# Fitting a helical minibinder to a bacterial thioesterase domain

A protein surface that mixes nonpolar side chains, charges and exposed backbone poses a chemical problem. Covering nonpolar groups can favor binding, but polar groups pay for losing their water unless they find new partners. A 94-residue minibinder faced such a site on a bacterial thioesterase domain-containing protein.

Target sequence: MMETNELNTGPHEVKLDSWISCAPFEKLVGIKIEMAENGRACLTMPFVYELAQGQGLAHGGAIVTLADTAVAIAIKSVVPPGNRFGTTSLSAKFLRPVKKGILTAKAEAVMVKERQVEGKTTVFDDENRPVMEFSAVFKLAGKGMSSTQK

Starting binder sequence: SMSDGDLMLYILSYQLKRIFKSKKPLTEIQVVNAVNLAKMGLKKGSKKSKKRLKNLVENAKDESEDPEDKKAKRKLKRTLKKEMRKHGVKVKDN

A model of the two together, with the target as the first chain:
């Protein structure tokens, strides 16, 4: 009981090292940004023990985190620093289980409607086999965007 | 806060400045994004924002060193001028 009162459950003020850098959760899961330019991004994430689900495979939520982050970084490569945006919907198709290795996410972001960005990520295993196809819609900051945005 | 149209033109201007100052080859996704932003922003953007885009496109100096990239960037500039003319913005071919 007393230990729950010691947890800082927010609100949190997050200050990134730079516009294109990992946020605290992305650092926690071990995401690294390998490339971010011109609406594209490449990110990696080693499958460390803490990312395992109950059967010893990489947790699907961790792979979604990697894919979603890859789109966000691709967006940051083409919008001015300081613009807020966030995921409004996403879809993931799991193609292959991940048992080991380093995952690589390759994402593209395309402006499709006013304040909306479509993102797509393919996640690959160490053998360059697709393990996930991911798509998401992001909304750029403006009227109607909420605190749930990235 | 900016209107949706003005935001799109602001982001387009940001991308175009980077495109024309870059020596790296113009990519397909850069073209798609620039054209989409132009179509969306010119539809609803203010006269002031449209004039800023006009001035940027007319005065941008391409710093590319590769002839094929220079050609691609000139084509992008022409496409953007065509979009501006569709929305009542008078642009010159400089």
């Amino acid at each position: 009981m007393m230990e729950t009162n010691e947890l800082n459950t927010g609100p949190h003020e997050v200050k990134l090292d730079s516009w294109i850098s990992c946020a605290p959760f992305e650092k926690l899961v071990g995401i690294k940004i390998e490339m971010a330019e011109n609406g594209r991004a490449c990110l990696t994430m080693p499958f460390v023990y803490e990312l395992a689900q109950g059967q010893g495979l990489a947790h699907g939520g961790a792979i979604v985190t990697l894919a979603d982050t890859a789109v966000a970084i691709a967006i940051k490569s083409v919008v001015p620093p300081g613009n807020r945006f966030g995921t409004t919907s996403l879809s993931a198709k799991f193609l292959r289980p991940v048992k080991k290795g380093i995952l690589t996410a390759k994402a593209e972001a395309v402006m499709v409607k006013e304040r909306q960005v479509e993102g797509k990520t393919t996640v690959f295993d160490d053998e360059n086999r697709p393990v996930m196809e991911f798509s998401a819609v992001f909304k750029l900051a403006g009227k109607g965007m909420s605190s749930t945005q990235k | 806060s900016m209107s949706d149209g003005d935001l799109m033109l602001y982001i387009l201007s940001y991308q175009l400045k980077r495109i024309f100052k870059s020596k790296k080859p113009l990519t397909e996704i850069q073209v798609v994004n620039a054209v989409n932003l132009a179509k969306m922003g010119l539809k609803k953007g203010s006269k002031k924002s449209k004039k800023r885009l006009k001035n940027l496109v007319e005065n941008a100096k391409d710093e590319s060193e590769d002839p094929e990239d220079k050609k691609a960037k000139r084509k992008l500039k022409r496409t953007l001028k065509k979009e501006m003319r569709k929305h009542g913005v008078k642009v010159k071919d400089n």

The binder's first helix lay against the target's Val78 to Pro81 stretch and the loop bearing Glu114 and Arg115. Its second helix followed the target strand from Glu108 to Lys113.

Each design made one swap in the parent sequence, meaning the best binder up to that point, and was compared with it. All structures and binding effects were computed, not measured, and may be mistaken.

## S3Y

The S3Y swap was predicted to be tolerated, with no gain, and was not kept. Ser3, in the binder's opening loop, only grazed target Arg115, and tyrosine merely brushed target Gly142 and Lys143. The ring apparently found little to rest against.

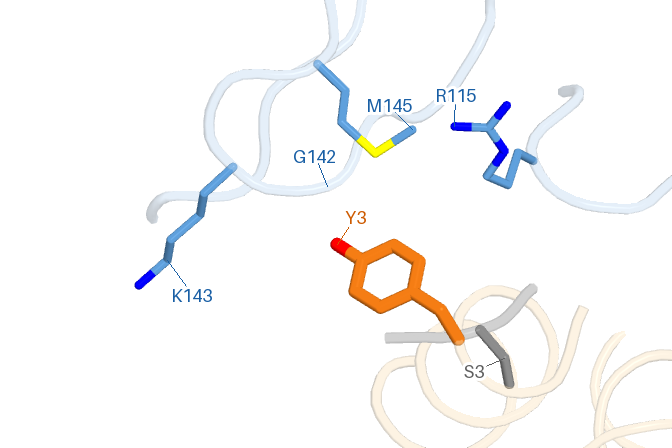
S3Y near target Arg115, Gly142 and Lys143, with the old side chain gray, the new one orange and target residues blue. Dashes in these pictures mark polar contacts in a single prediction; some don't hold up in repeat predictions, and the text doesn't count them.

## N33Q

The calculation strongly disfavored N33Q. Asn33, on the binder's second helix, had hydrogen-bonded to the backbone of target Ala109 and Met111, whereas the glutamine design could not be placed reliably. Glutamine carries the same amide one carbon farther out, suggesting that reach mattered as well as polarity.

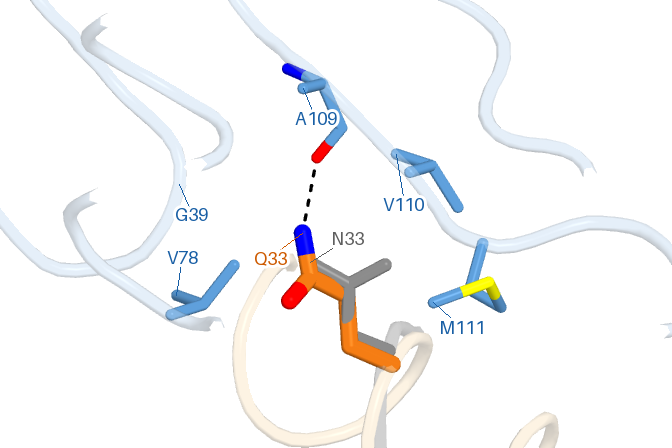
N33Q beside target Ala109, Val110 and Met111.

## I11M

With I11M, the modelled interaction got weaker. Ile11, on the binder's first helix, had lightly touched target Val78, Pro80, Met111 and Leu140. Methionine settled against Pro80, Met111 and Leu140, and binder Arg18 gained a hydrogen bond to the backbone of target Ser77. These added contacts did not explain the decline.

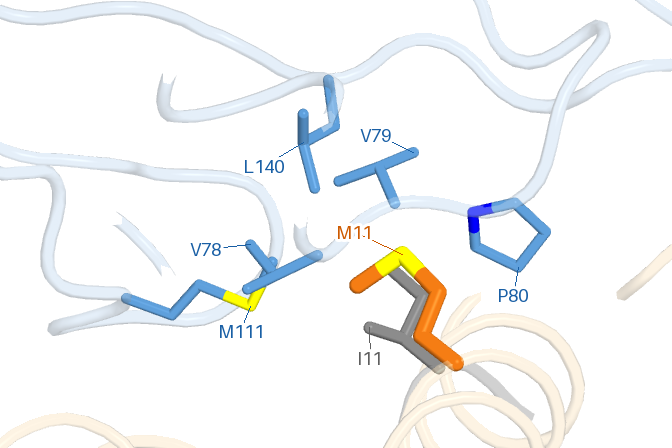
I11M among target Val78, Pro80, Met111 and Leu140.

## K44Y

K44Y was predicted to be harmless but no better, so the parent sequence stood. Tyrosine on the second helix preserved the lysine's packing against target Glu114 but lost its salt bridge, while binder Leu7 gained contact with target Gly142. Either the charge pair contributed little or new packing offset its loss.

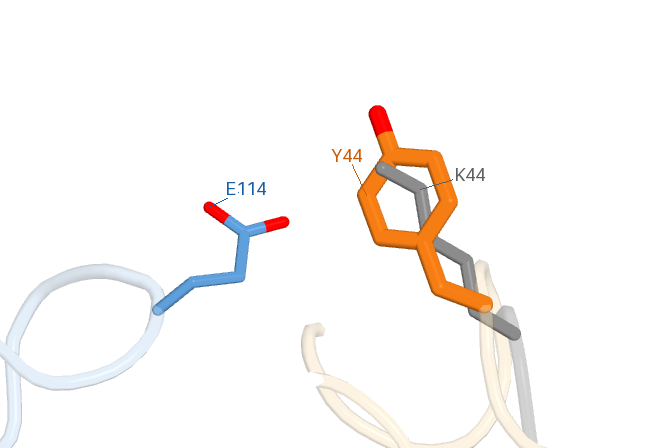
K44Y next to target Glu114.

## N36I

The N36I swap was computed to be highly unfavorable. Asn36, on the binder's second helix, had hydrogen-bonded to the backbone of target Met111. Isoleucine's side chain cannot form that bond, which may be why no dependable binding arrangement emerged.

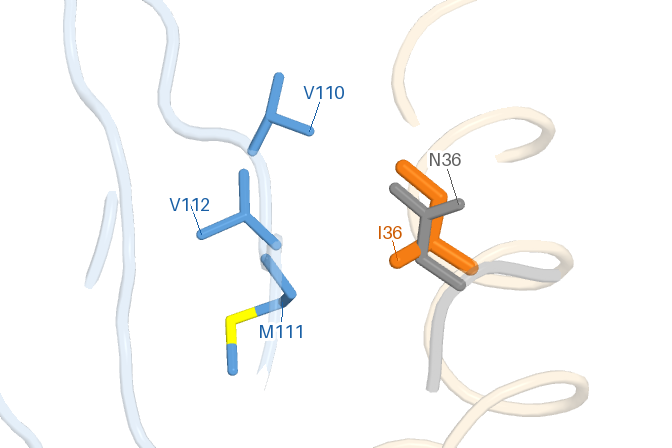
N36I alongside target Val110, Met111 and Val112.

## Q15I

Q15I was predicted to be advantageous and entered the parent sequence. Gln15, on the binder's first helix, had both rested against target Val78 and hydrogen-bonded to its backbone. Isoleucine retained only the packing. A compact nonpolar group plausibly suited the valine better than a flexible amide that had to shed water.

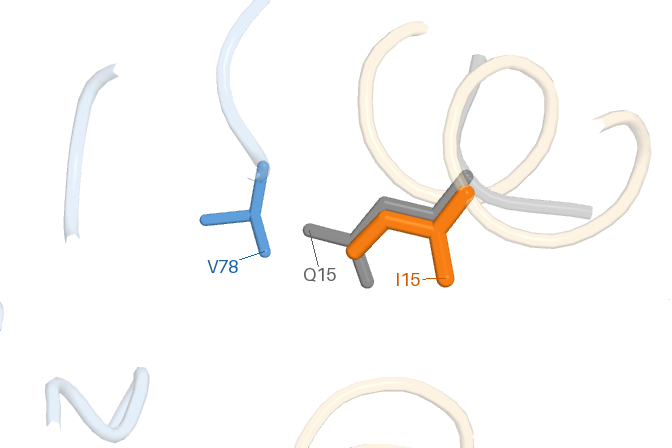
Q15I beside target Val78.

## I29L

The modelled interaction got stronger with I29L, which was also carried forward. In the parent sequence, Ile29 on the second helix lay against target Arg40, Glu108 and Val110. Leucine exchanged the Val110 contact for one with target Gly39. Because these side chains are isomers, shape was a likelier cause than hydrophobicity.

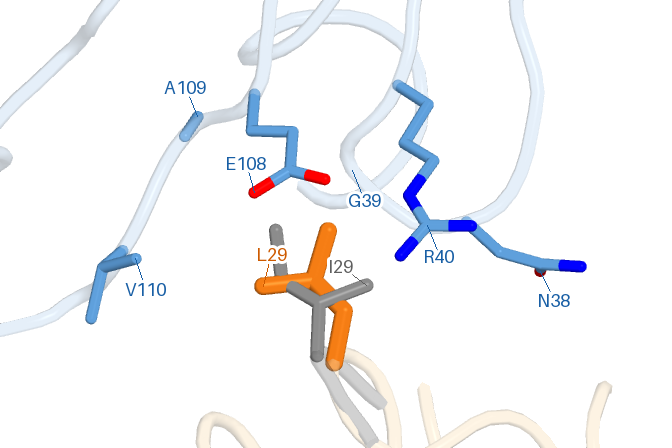
I29L with target Gly39, Arg40, Glu108 and Val110.

## D4Q

D4Q was predicted to be harmful. Asp4, on the binder's first helix, had formed a salt bridge with target Arg115 while lying against the like-charged target Glu114. Glutamine removed that repulsion and still touched Arg115, but offered a neutral hydrogen bond in place of the bridge.

Elsewhere, binder Met2 lost its backbone hydrogen bond to target Arg115, binder Leu7 lost its packing there, and binder Met40 parted from target Val112. The charge pair may therefore have steadied the surrounding interface.

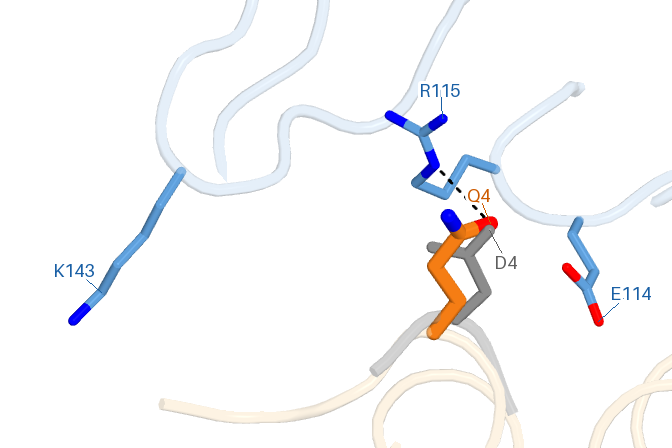
D4Q near target Glu114, Arg115 and Lys143.

## I15L

The I15L design was disfavored by the calculation. Binder Ile15 had sat against target Val78, which leucine scarcely reached. Since isoleucine outperformed both glutamine and leucine, its branch close to the backbone probably supplied a fit that nonpolar character alone could not.

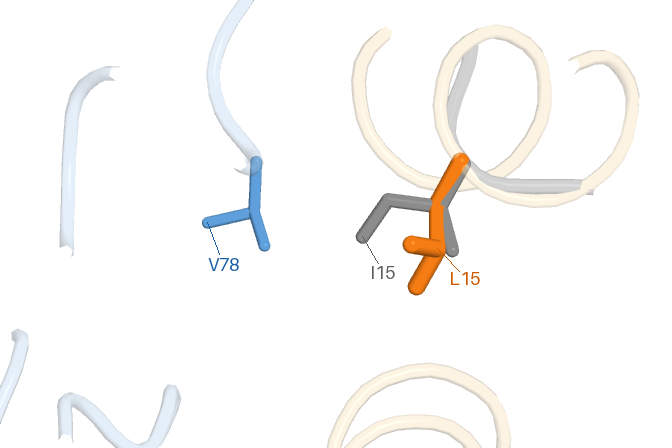
I15L next to target Val78.

## N36L

N36L was predicted to be severely damaging. Leucine gave up binder Asn36's hydrogen bond to the backbone of target Met111 and only skimmed target Val110 and Met111. Together with N36I, this suggested that the strand needed a polar partner here.

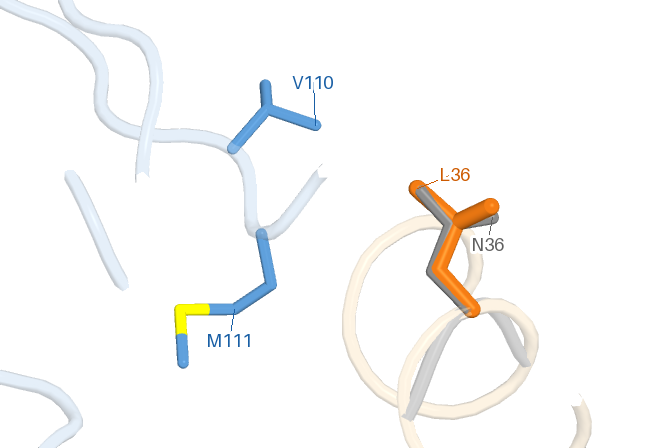
N36L beside target Val110 and Met111.

## N33R

The N33R swap was computed to be very unfavorable. Binder Asn33's bonds to the backbone of target Ala109 and Met111 gave way to an uncertain placement of the binder. Arginine can donate hydrogen bonds but was presumably too long for this space.

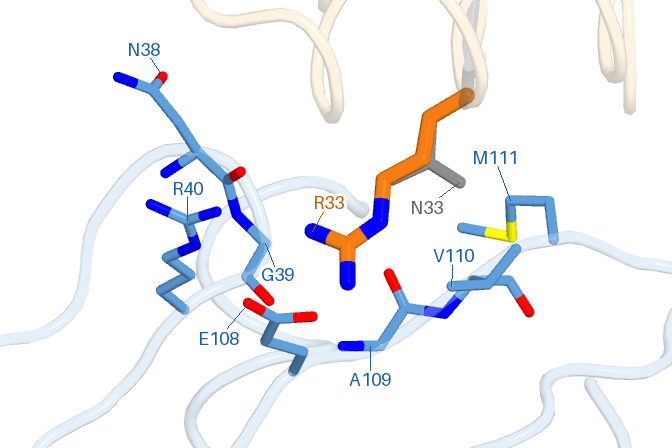
N33R laid onto the earlier design's pose, near target Glu108, Ala109 and Met111.

## N33Y

N33Y was heavily disfavored by the calculation. This design also yielded no trustworthy complex, so its contacts could not be read. A bulky ring probably could not reproduce the small amide's bonds to the target strand.

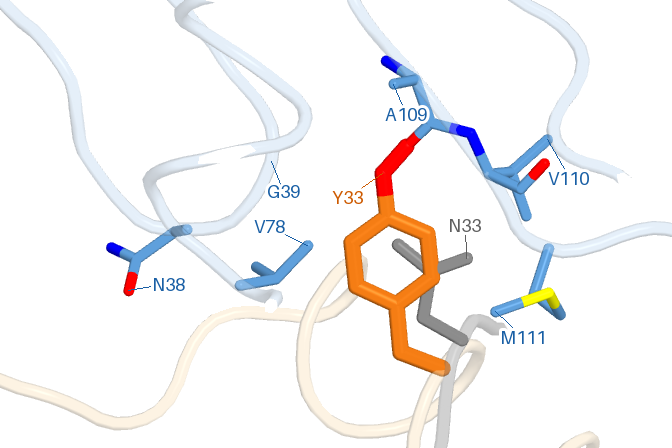
N33Y among target Val78, Ala109 and Met111.

## L7F

L7F was predicted to be helpful and joined the parent sequence. Leu7, on the binder's first helix, had leaned on target Arg115. Phenylalanine kept that contact and extended to target Leu140 and Gly142, while binder Ile11 gained packing against target Pro80. The broad ring seemed to cover surface that leucine had left open.

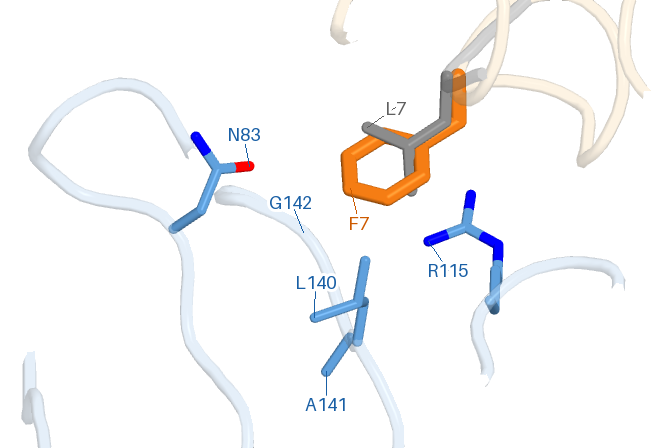
L7F with target Arg115, Leu140 and Gly142.

## M40I

The modelled interaction was essentially unchanged by M40I, and methionine stayed. Met40, on the binder's second helix, had spanned target Met111 through Glu114. The shorter isoleucine reached only Lys113 and Glu114, and binder Met8 lost its packing against target Arg115. The contacts did not reveal why these losses cost so little.

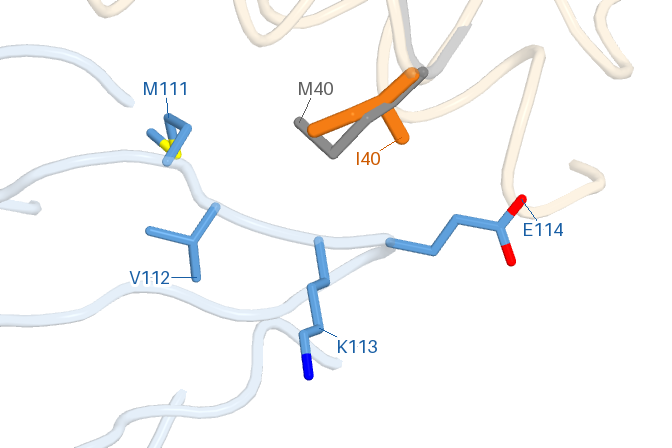
M40I along target Met111, Val112, Lys113 and Glu114.

## G45A

G45A was computed to be neutral and was not adopted. Neither glycine nor alanine in this binder loop made lasting contact with the target, consistent with a methyl group added outside the interface.

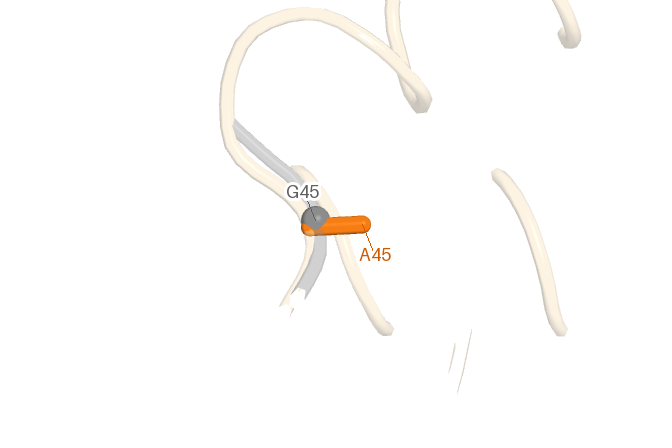
G45A, with no target residue close enough to be drawn.

## V32W

The V32W swap weakened the modelled interaction. Val32, on the binder's second helix, had made only glancing contact with target Val110, whereas tryptophan pressed against it. That contact alone did not account for the result, although the large ring may have been hard to accommodate beside the strand.

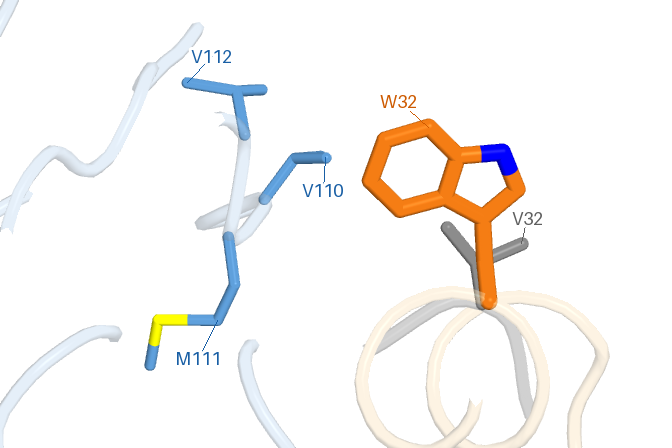
V32W near target Val110, Met111 and Val112.

## Q15I, I29L and L7F together

The best design combined Q15I, I29L and L7F. It was strongly favored over the starting binder by the calculation, and its interface was predicted with confidence.

Final binder sequence: SMSDGDFMLYILSYILKRIFKSKKPLTELQVVNAVNLAKMGLKKGSKKSKKRLKNLVENAKDESEDPEDKKAKRKLKRTLKKEMRKHGVKVKDN

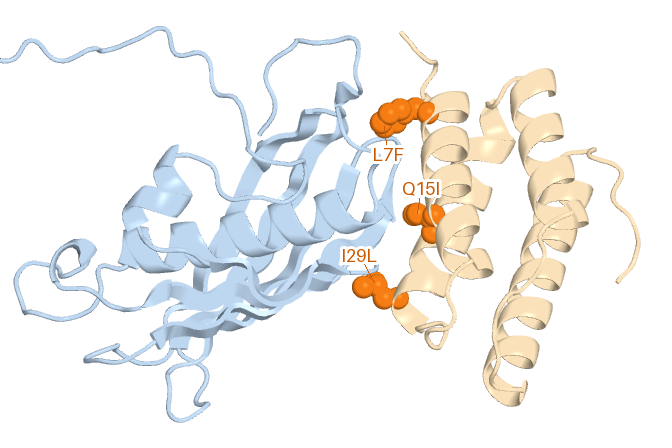
The whole final complex, with the target pale blue, the binder pale orange and side chains that differ from the start as orange spheres.

## What the predictions favored

The sharpest preference was for asparagine at binder positions 33 and 36, where short amides bonded to the backbone of the target strand at Ala109 and Met111. Larger residues at 33 and nonpolar ones at 36 carried heavy predicted penalties. Aspartate was preferred to glutamine at binder position 4, probably for its charge pairing with target Arg115.

Around these polar contacts, the predictions favored nonpolar side chains of particular shapes: an aromatic Phe7 against target Arg115, Leu140 and Gly142, a beta-branched Ile15 against target Val78, and Leu29 against target Gly39, Arg40 and Glu108. Binder positions 3, 40, 44 and 45 accepted the swaps tried without benefit. The calculations argued against leucine at 15, and against methionine at 11 and tryptophan at 32 even though both added packing.